Fitting a minibinder to integration host factor subunit alpha

A surface that mixes exposed hydrocarbon with negative charge poses an awkward problem: a binder has to cover the nonpolar side chains without leaving nearby carboxylates and backbone groups short of partners. The site on integration host factor subunit alpha from Alphaproteobacteria was such a surface, with leucines, isoleucines and phenylalanines lying among glutamates.

Target sequence: MSLTLTRAHIADELYRTIGLSHNESAELVDMFFEEILLCFEKGEEVKLTSFGTFKIRNKKERIGRNPKTGIEAKISSRKVVTFKPSRHVKEKIKN

Starting minibinder, 91 residues: MTKAERYMSRILKAKRIVRKIKRLDPENREELDGRMRRLNKAQRAAELVMEYGDEMEEEEKNRRLSAIRNVILTVMLEILIFVLQKAAENQ

Backbone model:
Amino acid sequence: MSLTLTRAHIADELYRTIGLSHNESAELVDMFFEEILLCFEKGEEVKLTSFGTFKIRNKKERIGRNPKTGIEAKISSRKVVTFKPSRHVKEKIKN
Amino acid sequence: MTKAERYMSRILKAKRIVRKIKRLDPENREELDGRMRRLNKAQRAAELVMEYGDEMEEEEKNRRLSAIRNVILTVMLEILIFVLQKAAENQ
């Protein structure tokens, strides 16, 4: 197994394994990841049956303080994505 | 292009890919038939949104579109995992 998979590696394997053109393979990979990113941008959960659920949490802007220095800094609003593995995935990782 | 139309296009492409994999890997035929059934159900749901979506409450339409999207993504993930496992076996 490659230590790092890239979108290009996945598209190449689609071409080699199932015979889609390079353009179709790249489109499939892009379609998959772009749709997930669109959900994150809109704050929508992504549920992938038997794999897990990506949940979105909106963290509000606030003032934080470094507890060691006491220096205050603005913490901008942000979205945090969390992943909850399915039971199926938890069972596979157990071994 | 509406979300429903985009999802329809993605479903049709996914179905073509599942059919190709069924030819290449008959040992997993039953599992791939299951994926095809899920895509067919998602296709019917997308067709309903395309035809009747203007008459639906917006929240109901969004719930249906989200369910359709989740099927597409789950099947696409399963296809990607299958391809990567196949590649690993050939190494």
């Amino acid at each position: 197994m490659s230590l790092t998979l890239t979108r290009a590696h996945i598209a190449d394997e689609l071409y080699r394994t199932i015979g889609l053109s390079h353009n179709e393979s790249a489109e499939l990979v892009d379609m998959f990841f772009e749709e997930i990113l669109l959900c994150f941008e809109k704050g929508e959960e992504v549920k992938l049956t038997s794999f897990g659920t990506f949940k979105i949490r909106n963290k509000k802007e606030r003032i934080g303080r470094n507890p060691k220095t006491g220096i205050e800094a603005k913490i901008s609003s942000r979205k945090v994505v969390t992943f909850k593995p399915s039971r199926h995935v938890k069972e596979k990782i157990k071994n | 292009m509406t979300k429903a139309e985009r999802y329809m296009s993605r479903i049709l492409k996914a179905k073509r890919i599942v059919r190709k994999i069924k030819r290449l890997d008959p040992e997993n035929r039953e599992e791939l038939d299951g994926r095809m059934r899920r895509l067919n159900k998602a296709q019917r749901a997308a067709e309903l949104v395309m035809e009747y979506g203007d008459e639906m409450e917006e929240e109901e339409k969004n719930r249906r579109l989200s369910a359709i999207r989740n099927v597409i993504l789950t099947v696409m993930l399963e296809i990607l995992i299958f391809v990567l496992q196949k590649a690993a076996e050939n190494q």

All structures were computed, and every verdict on binding was a prediction from the modeled interface, not a measurement.

The binder met the target through its first and third helices. Each design below was made from the best one so far, called the working design, and compared with it.

1. R10M was predicted to be strongly beneficial. In the binder's first helix, Arg10 had rested against target Met31 and formed a salt bridge with target Glu35. Methionine gave up the salt bridge but lay against both residues. An uncharged side chain probably suited the spot beside Met31 better, especially as binder Arg6 already supplied a partner for Glu35. The substitution entered the working design.

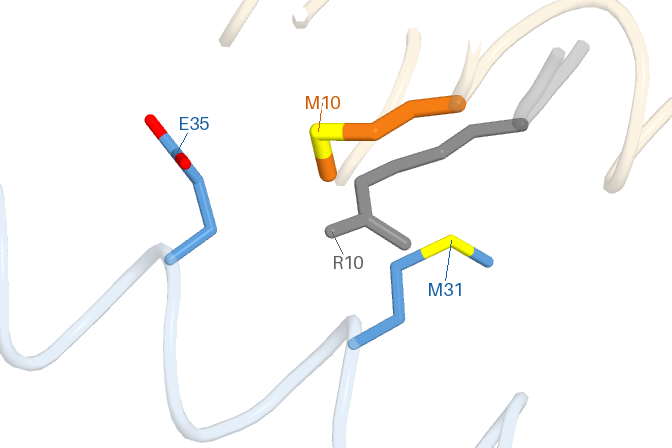
R10M beside target Met31 and Glu35, with the old side chain in gray, the new one in orange and target residues in blue. These views use one predicted model apiece and draw its polar contacts as dashes; the discussion ignores those that don't recur across predictions.

2. S9Y was predicted to be beneficial and was kept. Ser9, in the binder's first helix, had made no steady contact with the target. Tyrosine reached target Glu27 and Met31, touching both and hydrogen bonding to the glutamate. A ring tipped with a hydroxyl plausibly suited this mixed patch well enough to outweigh lost contacts between binder Lys20 and target Leu20 and Glu24, and between binder Leu80 and target Leu28.

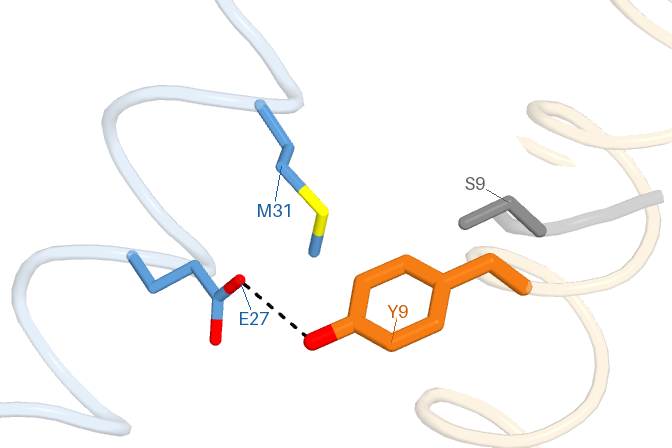
S9Y with target Glu27 and Met31.

3. For R69M, the predicted effect was strongly deleterious. From the binder's third helix, Arg69 had lain along target Glu35 and Cys39, formed a salt bridge with Glu44 and hydrogen bonded to the backbone of Glu45. Methionine retained only the Cys39 contact, and binder Leu73 also lost touch with target Ile36. This acidic patch appeared to need the charge and hydrogen bond donors of arginine, which stayed in place.

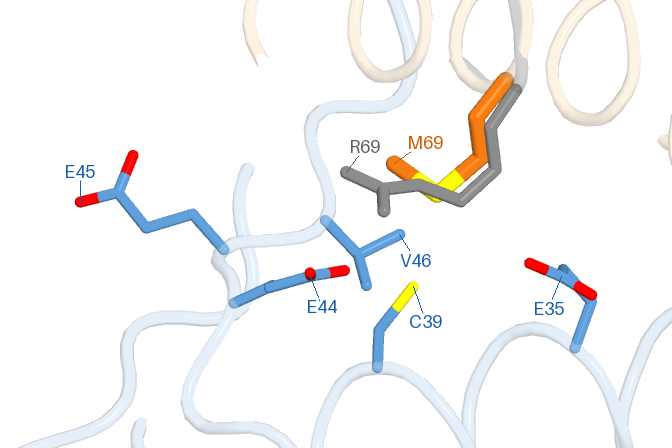
R69M with target Glu35, Cys39, Glu44, Glu45 and Val46.

4. I17L was predicted to be neutral. Ile17, in the binder's first helix, had touched target Leu20 and Leu28, and leucine kept both while adding Ile18. Among other shifts, binder Leu80 reached target Ile10, while binder Met76 left target Met31. Either isomer seemed able to cover this nonpolar patch, and the working design kept Ile17.

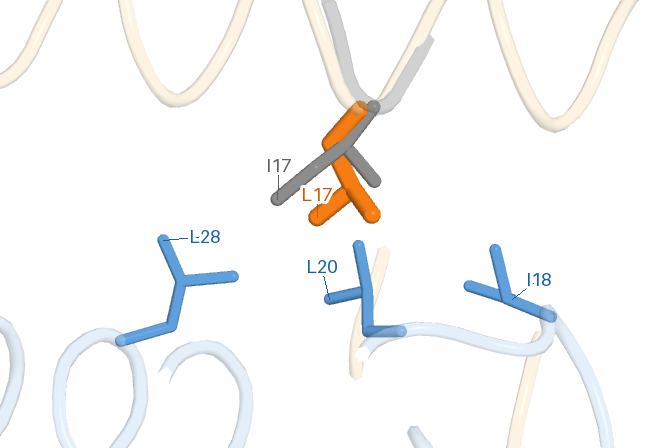
I17L with target Ile18, Leu20 and Leu28.

5. L84I was predicted to be deleterious and was dropped. In the binder's third helix, Leu84 had contacted target Leu5 and Glu13, whereas isoleucine reached only Leu5. Neighboring binder Val83 also lost its contact with target Thr17. Moving the branch closer to the backbone probably spoiled the local fit, even though size and hydrophobicity hardly changed.

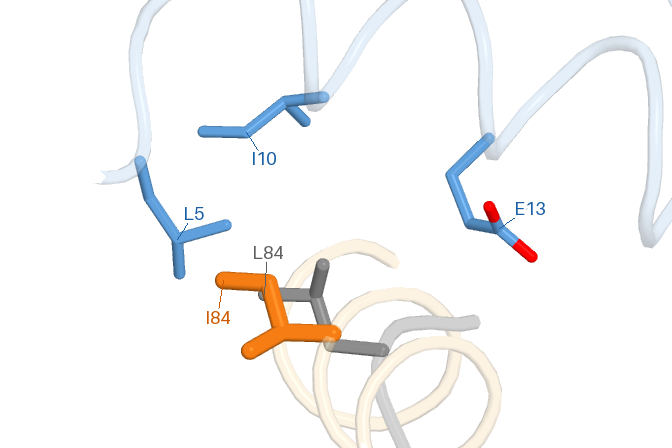
L84I with target Leu5, Ile10 and Glu13.

6. The prediction for Y9K was deleterious. Binder Tyr9 had hydrogen bonded to target Glu27 and covered parts of both Glu27 and Met31, but lysine only grazed the glutamate. A positive charge near a carboxylate does not guarantee a salt bridge, and the flexible lysine apparently could not replace the ring's broad surface. Tyr9 remained.

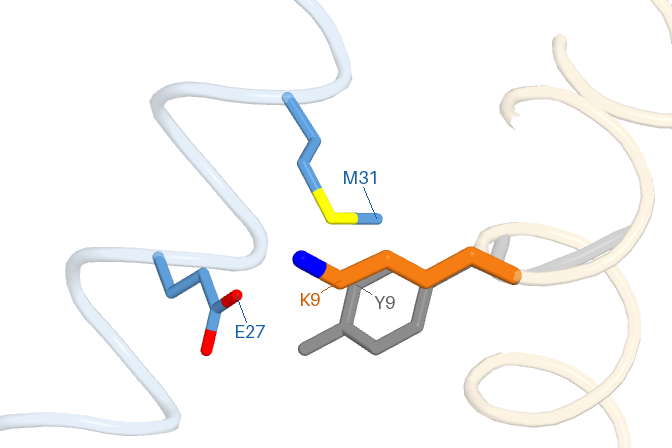
Y9K with target Glu27 and Met31.

7. Together, R6K+M10L were predicted to be deleterious, and neither was kept. In the binder's first helix, Lys6 preserved arginine's salt bridge with target Glu35, and Leu10 touched target Met31 as methionine had. However, Met31 lost its contacts with binder Lys13 and Met76. Looser packing around it may have been the cost, though the effect could not be assigned to either substitution alone.

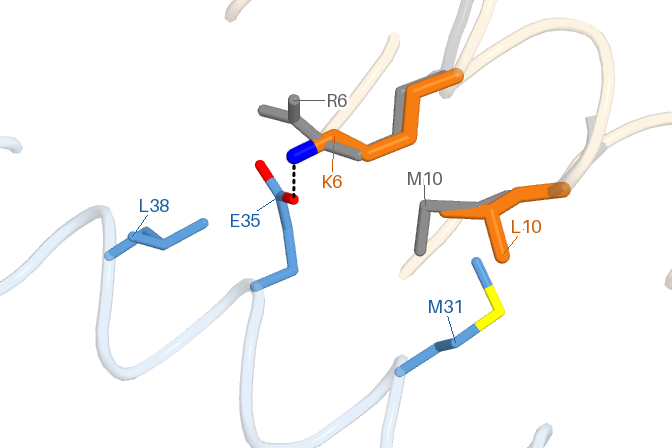
R6K+M10L with target Met31, Glu35 and Leu38.

8. L80F was predicted to be beneficial. Leu80, in the binder's third helix, had touched target Leu14 and Phe32. Phenylalanine held those contacts and extended to Ile10, Leu28 and Val29, suggesting that leucine had left room in this hydrophobic hollow. Elsewhere, binder Arg16 gained a salt bridge with target Glu24, and binder Leu73 lost contact with target Ile36. Phe80 joined the working design.

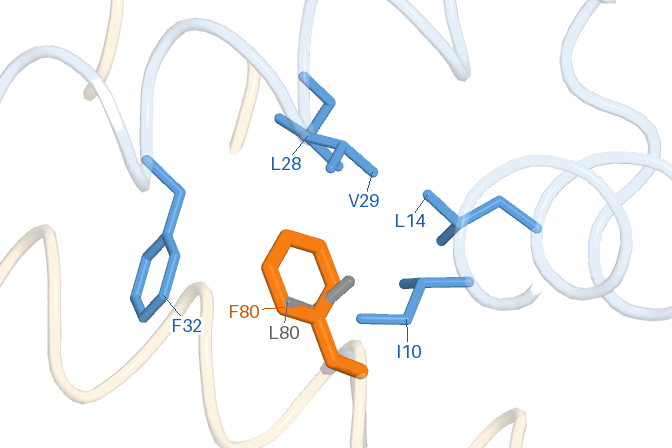
L80F with target Ile10, Leu14, Leu28, Val29 and Phe32.

9. The design carrying L77E+A87L was predicted to be strongly deleterious and was set aside. In the binder's third helix, Leu77 had nestled against target Phe32, Leu48 and Phe51. Glutamate lost Phe32, although it hydrogen bonded to the backbone of target Ser50 and Phe51. Binder Leu87 touched target Glu13, as alanine had. Burying a carboxylate among nonpolar groups was the likeliest cost, but the substitutions were not tested separately, and binder Lys13 and Ile17 lost contacts too.

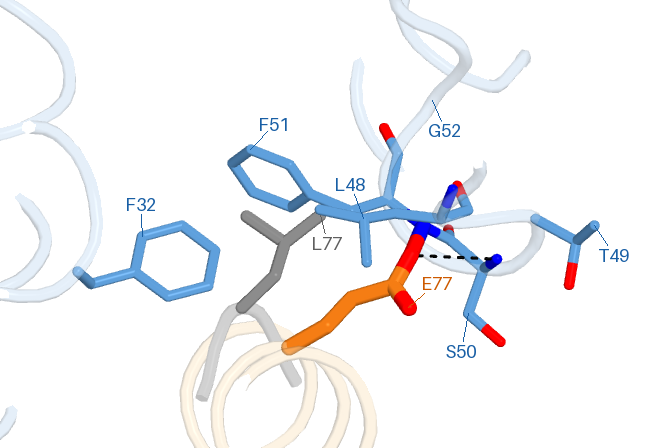
L77E with target Phe32, Leu48, Thr49, Ser50, Phe51 and Gly52.

10. R16Y+D25F was predicted to be beneficial, and both substitutions were carried forward. In the binder's first helix, Tyr16 traded arginine's salt bridge with target Glu24 for glancing contact with Leu20 and Glu24. In the following binder loop, Asp25 had lacked a steady partner, whereas Phe25 leaned on target Thr17. The new packing may have helped, as may removing a negative charge near an acidic surface, but neither substitution could be credited alone.

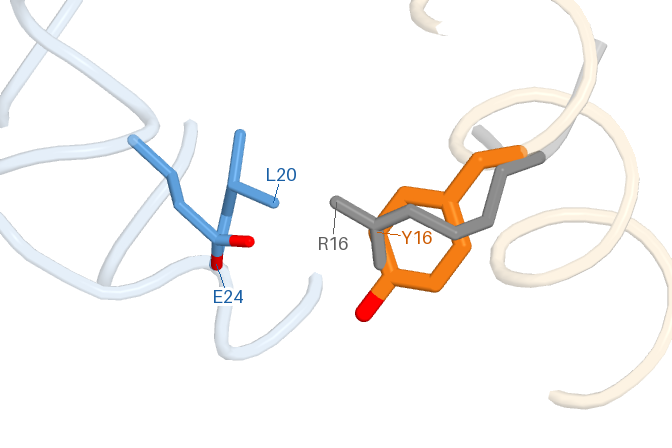
R16Y with target Leu20 and Glu24.

11. K22A came out neutral in the prediction. Neither lysine nor alanine at this position in the binder's first helix made steady contact with the target, which probably explained why losing the long, charged side chain mattered so little. The working design retained Lys22.

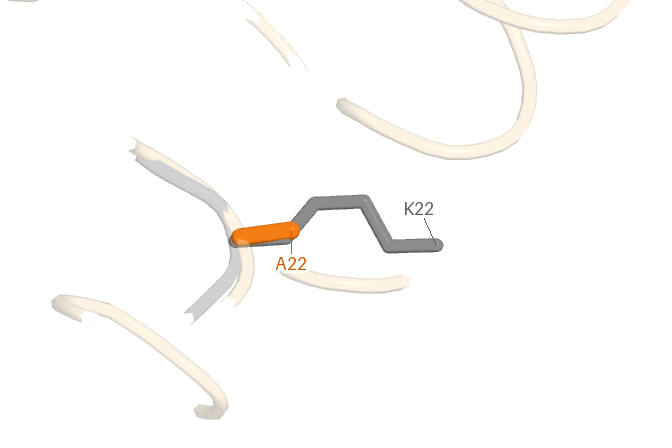
K22A, with no target residue close enough to be drawn.

12. M76F was predicted to be neutral and was not adopted. Met76, in the binder's third helix, had sat against target Leu28, Met31 and Phe32, and phenylalanine met the same residues. Nearby, binder Met10 lost its contact with target Glu35. The patch seemed to accommodate a ring without offering it any new partner.

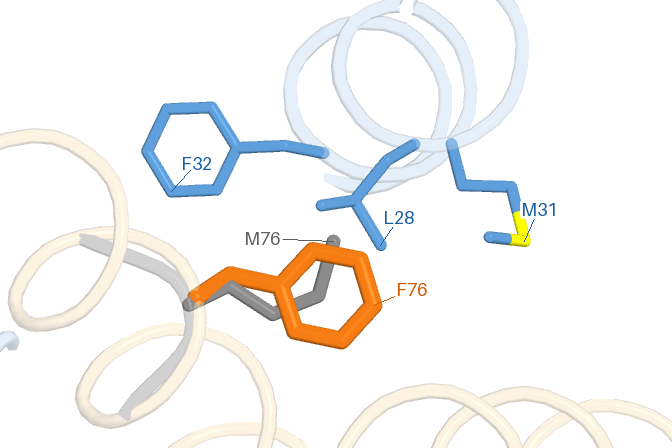
M76F with target Leu28, Met31 and Phe32.

13. The combination M10N+F80M was predicted to be neutral. Binder Asn10 kept the contact with target Met31 but not Glu35. Binder Met80 still reached target Ile10 and Phe32 but gave up Leu14, Leu28 and Val29. These thinner contacts did not explain the unchanged outcome, and one substitution could have masked the other. Met10 and Phe80 stayed, although neither appeared indispensable.

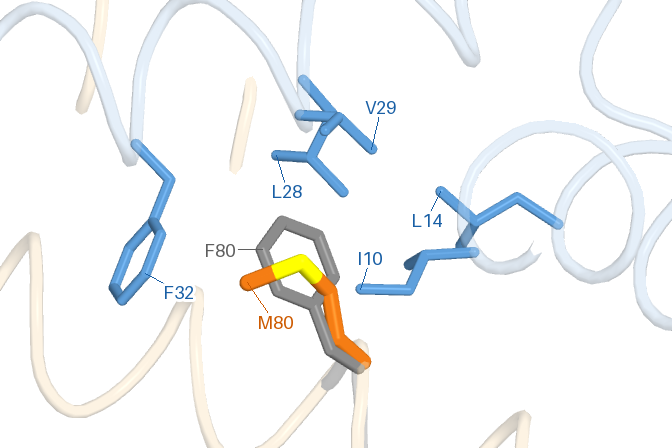
F80M with target Ile10, Leu14, Leu28, Val29 and Phe32.

14. L77V was predicted to be strongly deleterious. In the binder's third helix, valine kept leucine's contacts with target Phe32 and Phe51 but fell short of Leu48. Binder Thr74 picked up Leu48, while the other losses included the hydrogen bond from binder Asn70 to the backbone of target Lys47. Nonpolar character alone seemed insufficient here, and leucine's length probably helped seat the helix against the target strand. Leu77 was retained.

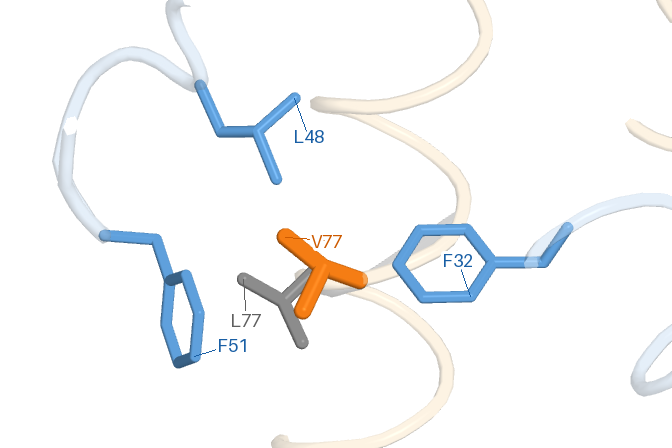
L77V with target Phe32, Leu48 and Phe51.

15. A strongly deleterious effect was predicted for I21K, which was discarded. Ile21, late in the binder's first helix, had rested on target Ile18. Lysine still touched that residue but brought a charge to a nonpolar contact, where shedding water would presumably be costly. Along the same helix, binder Lys13 switched its salt bridge from target Glu27 to Glu24 and left Met31, suggesting a wider disturbance.

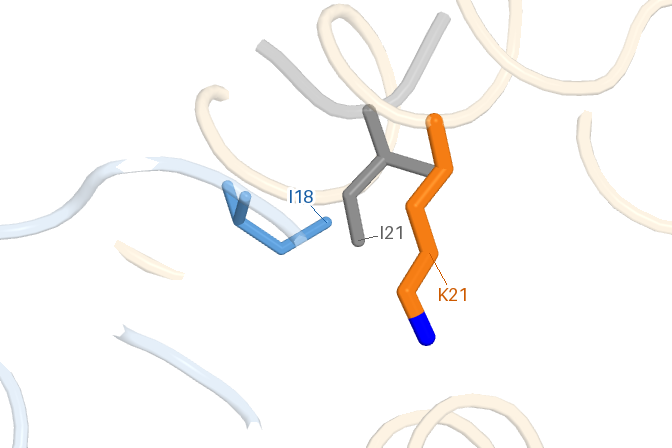
I21K with target Ile18.

16. K20I was predicted to be neutral. Lys20, in the binder's first helix, had lain against target Gly19, while isoleucine merely brushed target Ile18 and Leu20. The position seemed too peripheral for a hydrophobic side chain to bury much surface, and the working design was left unchanged.

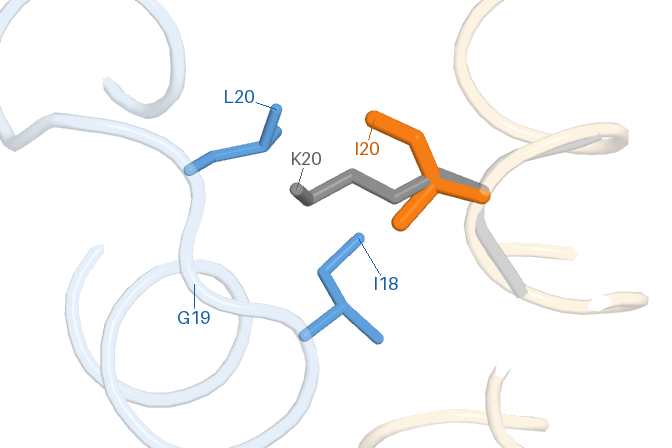
K20I with target Ile18, Gly19 and Leu20.

The best design overall was design 10, which carried S9Y+R10M+R16Y+D25F+L80F. Together these substitutions were predicted to be strongly beneficial relative to the start, and the interface was modeled with confidence.

Final sequence: MTKAERYMYMILKAKYIVRKIKRLFPENREELDGRMRRLNKAQRAAELVMEYGDEMEEEEKNRRLSAIRNVILTVMLEIFIFVLQKAAENQ

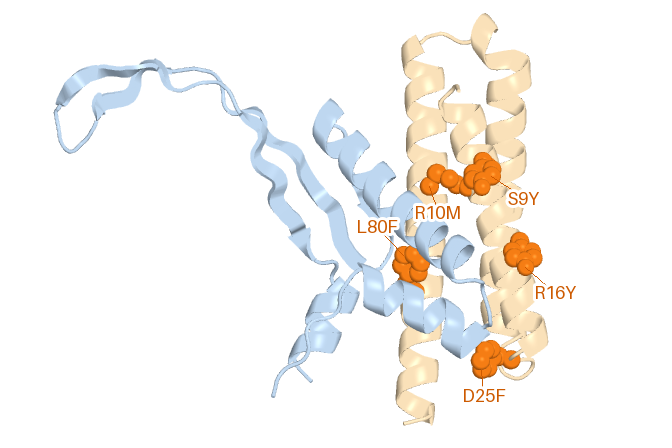
The whole final complex, with the target in pale blue, the binder in pale orange and the side chains that differ from the start as orange spheres.

Against this target, the predictions favored a closely fitted nonpolar core on the binder's third helix. Leucine was preferred at binder position 77, against target Phe32, Leu48 and Phe51, and at position 84, against target Leu5 and Glu13. Phenylalanine did better than leucine at position 80, while position 76 accepted methionine or phenylalanine. On the binder's first helix, the predictions favored isoleucine at 21, either isoleucine or leucine at 17, and methionine over arginine at 10, although Asn10 was tolerated in company with Met80.

Around that core, the predictions favored polar groups with well-placed partners: binder Arg69 for target Glu44 and the Glu45 backbone, and binder Tyr9 for target Glu27 and Met31. Binder Tyr16 and Phe25 were favored as a pair, while the substitutions tried at 20 and 22 made little difference. The binder changes to avoid were those that removed the charge and hydrogen bonding at 69, shortened the side chain at 77, moved the branch at 84, exchanged the ring at 9 for lysine, or put a charge into the nonpolar contacts at 21 and probably 77.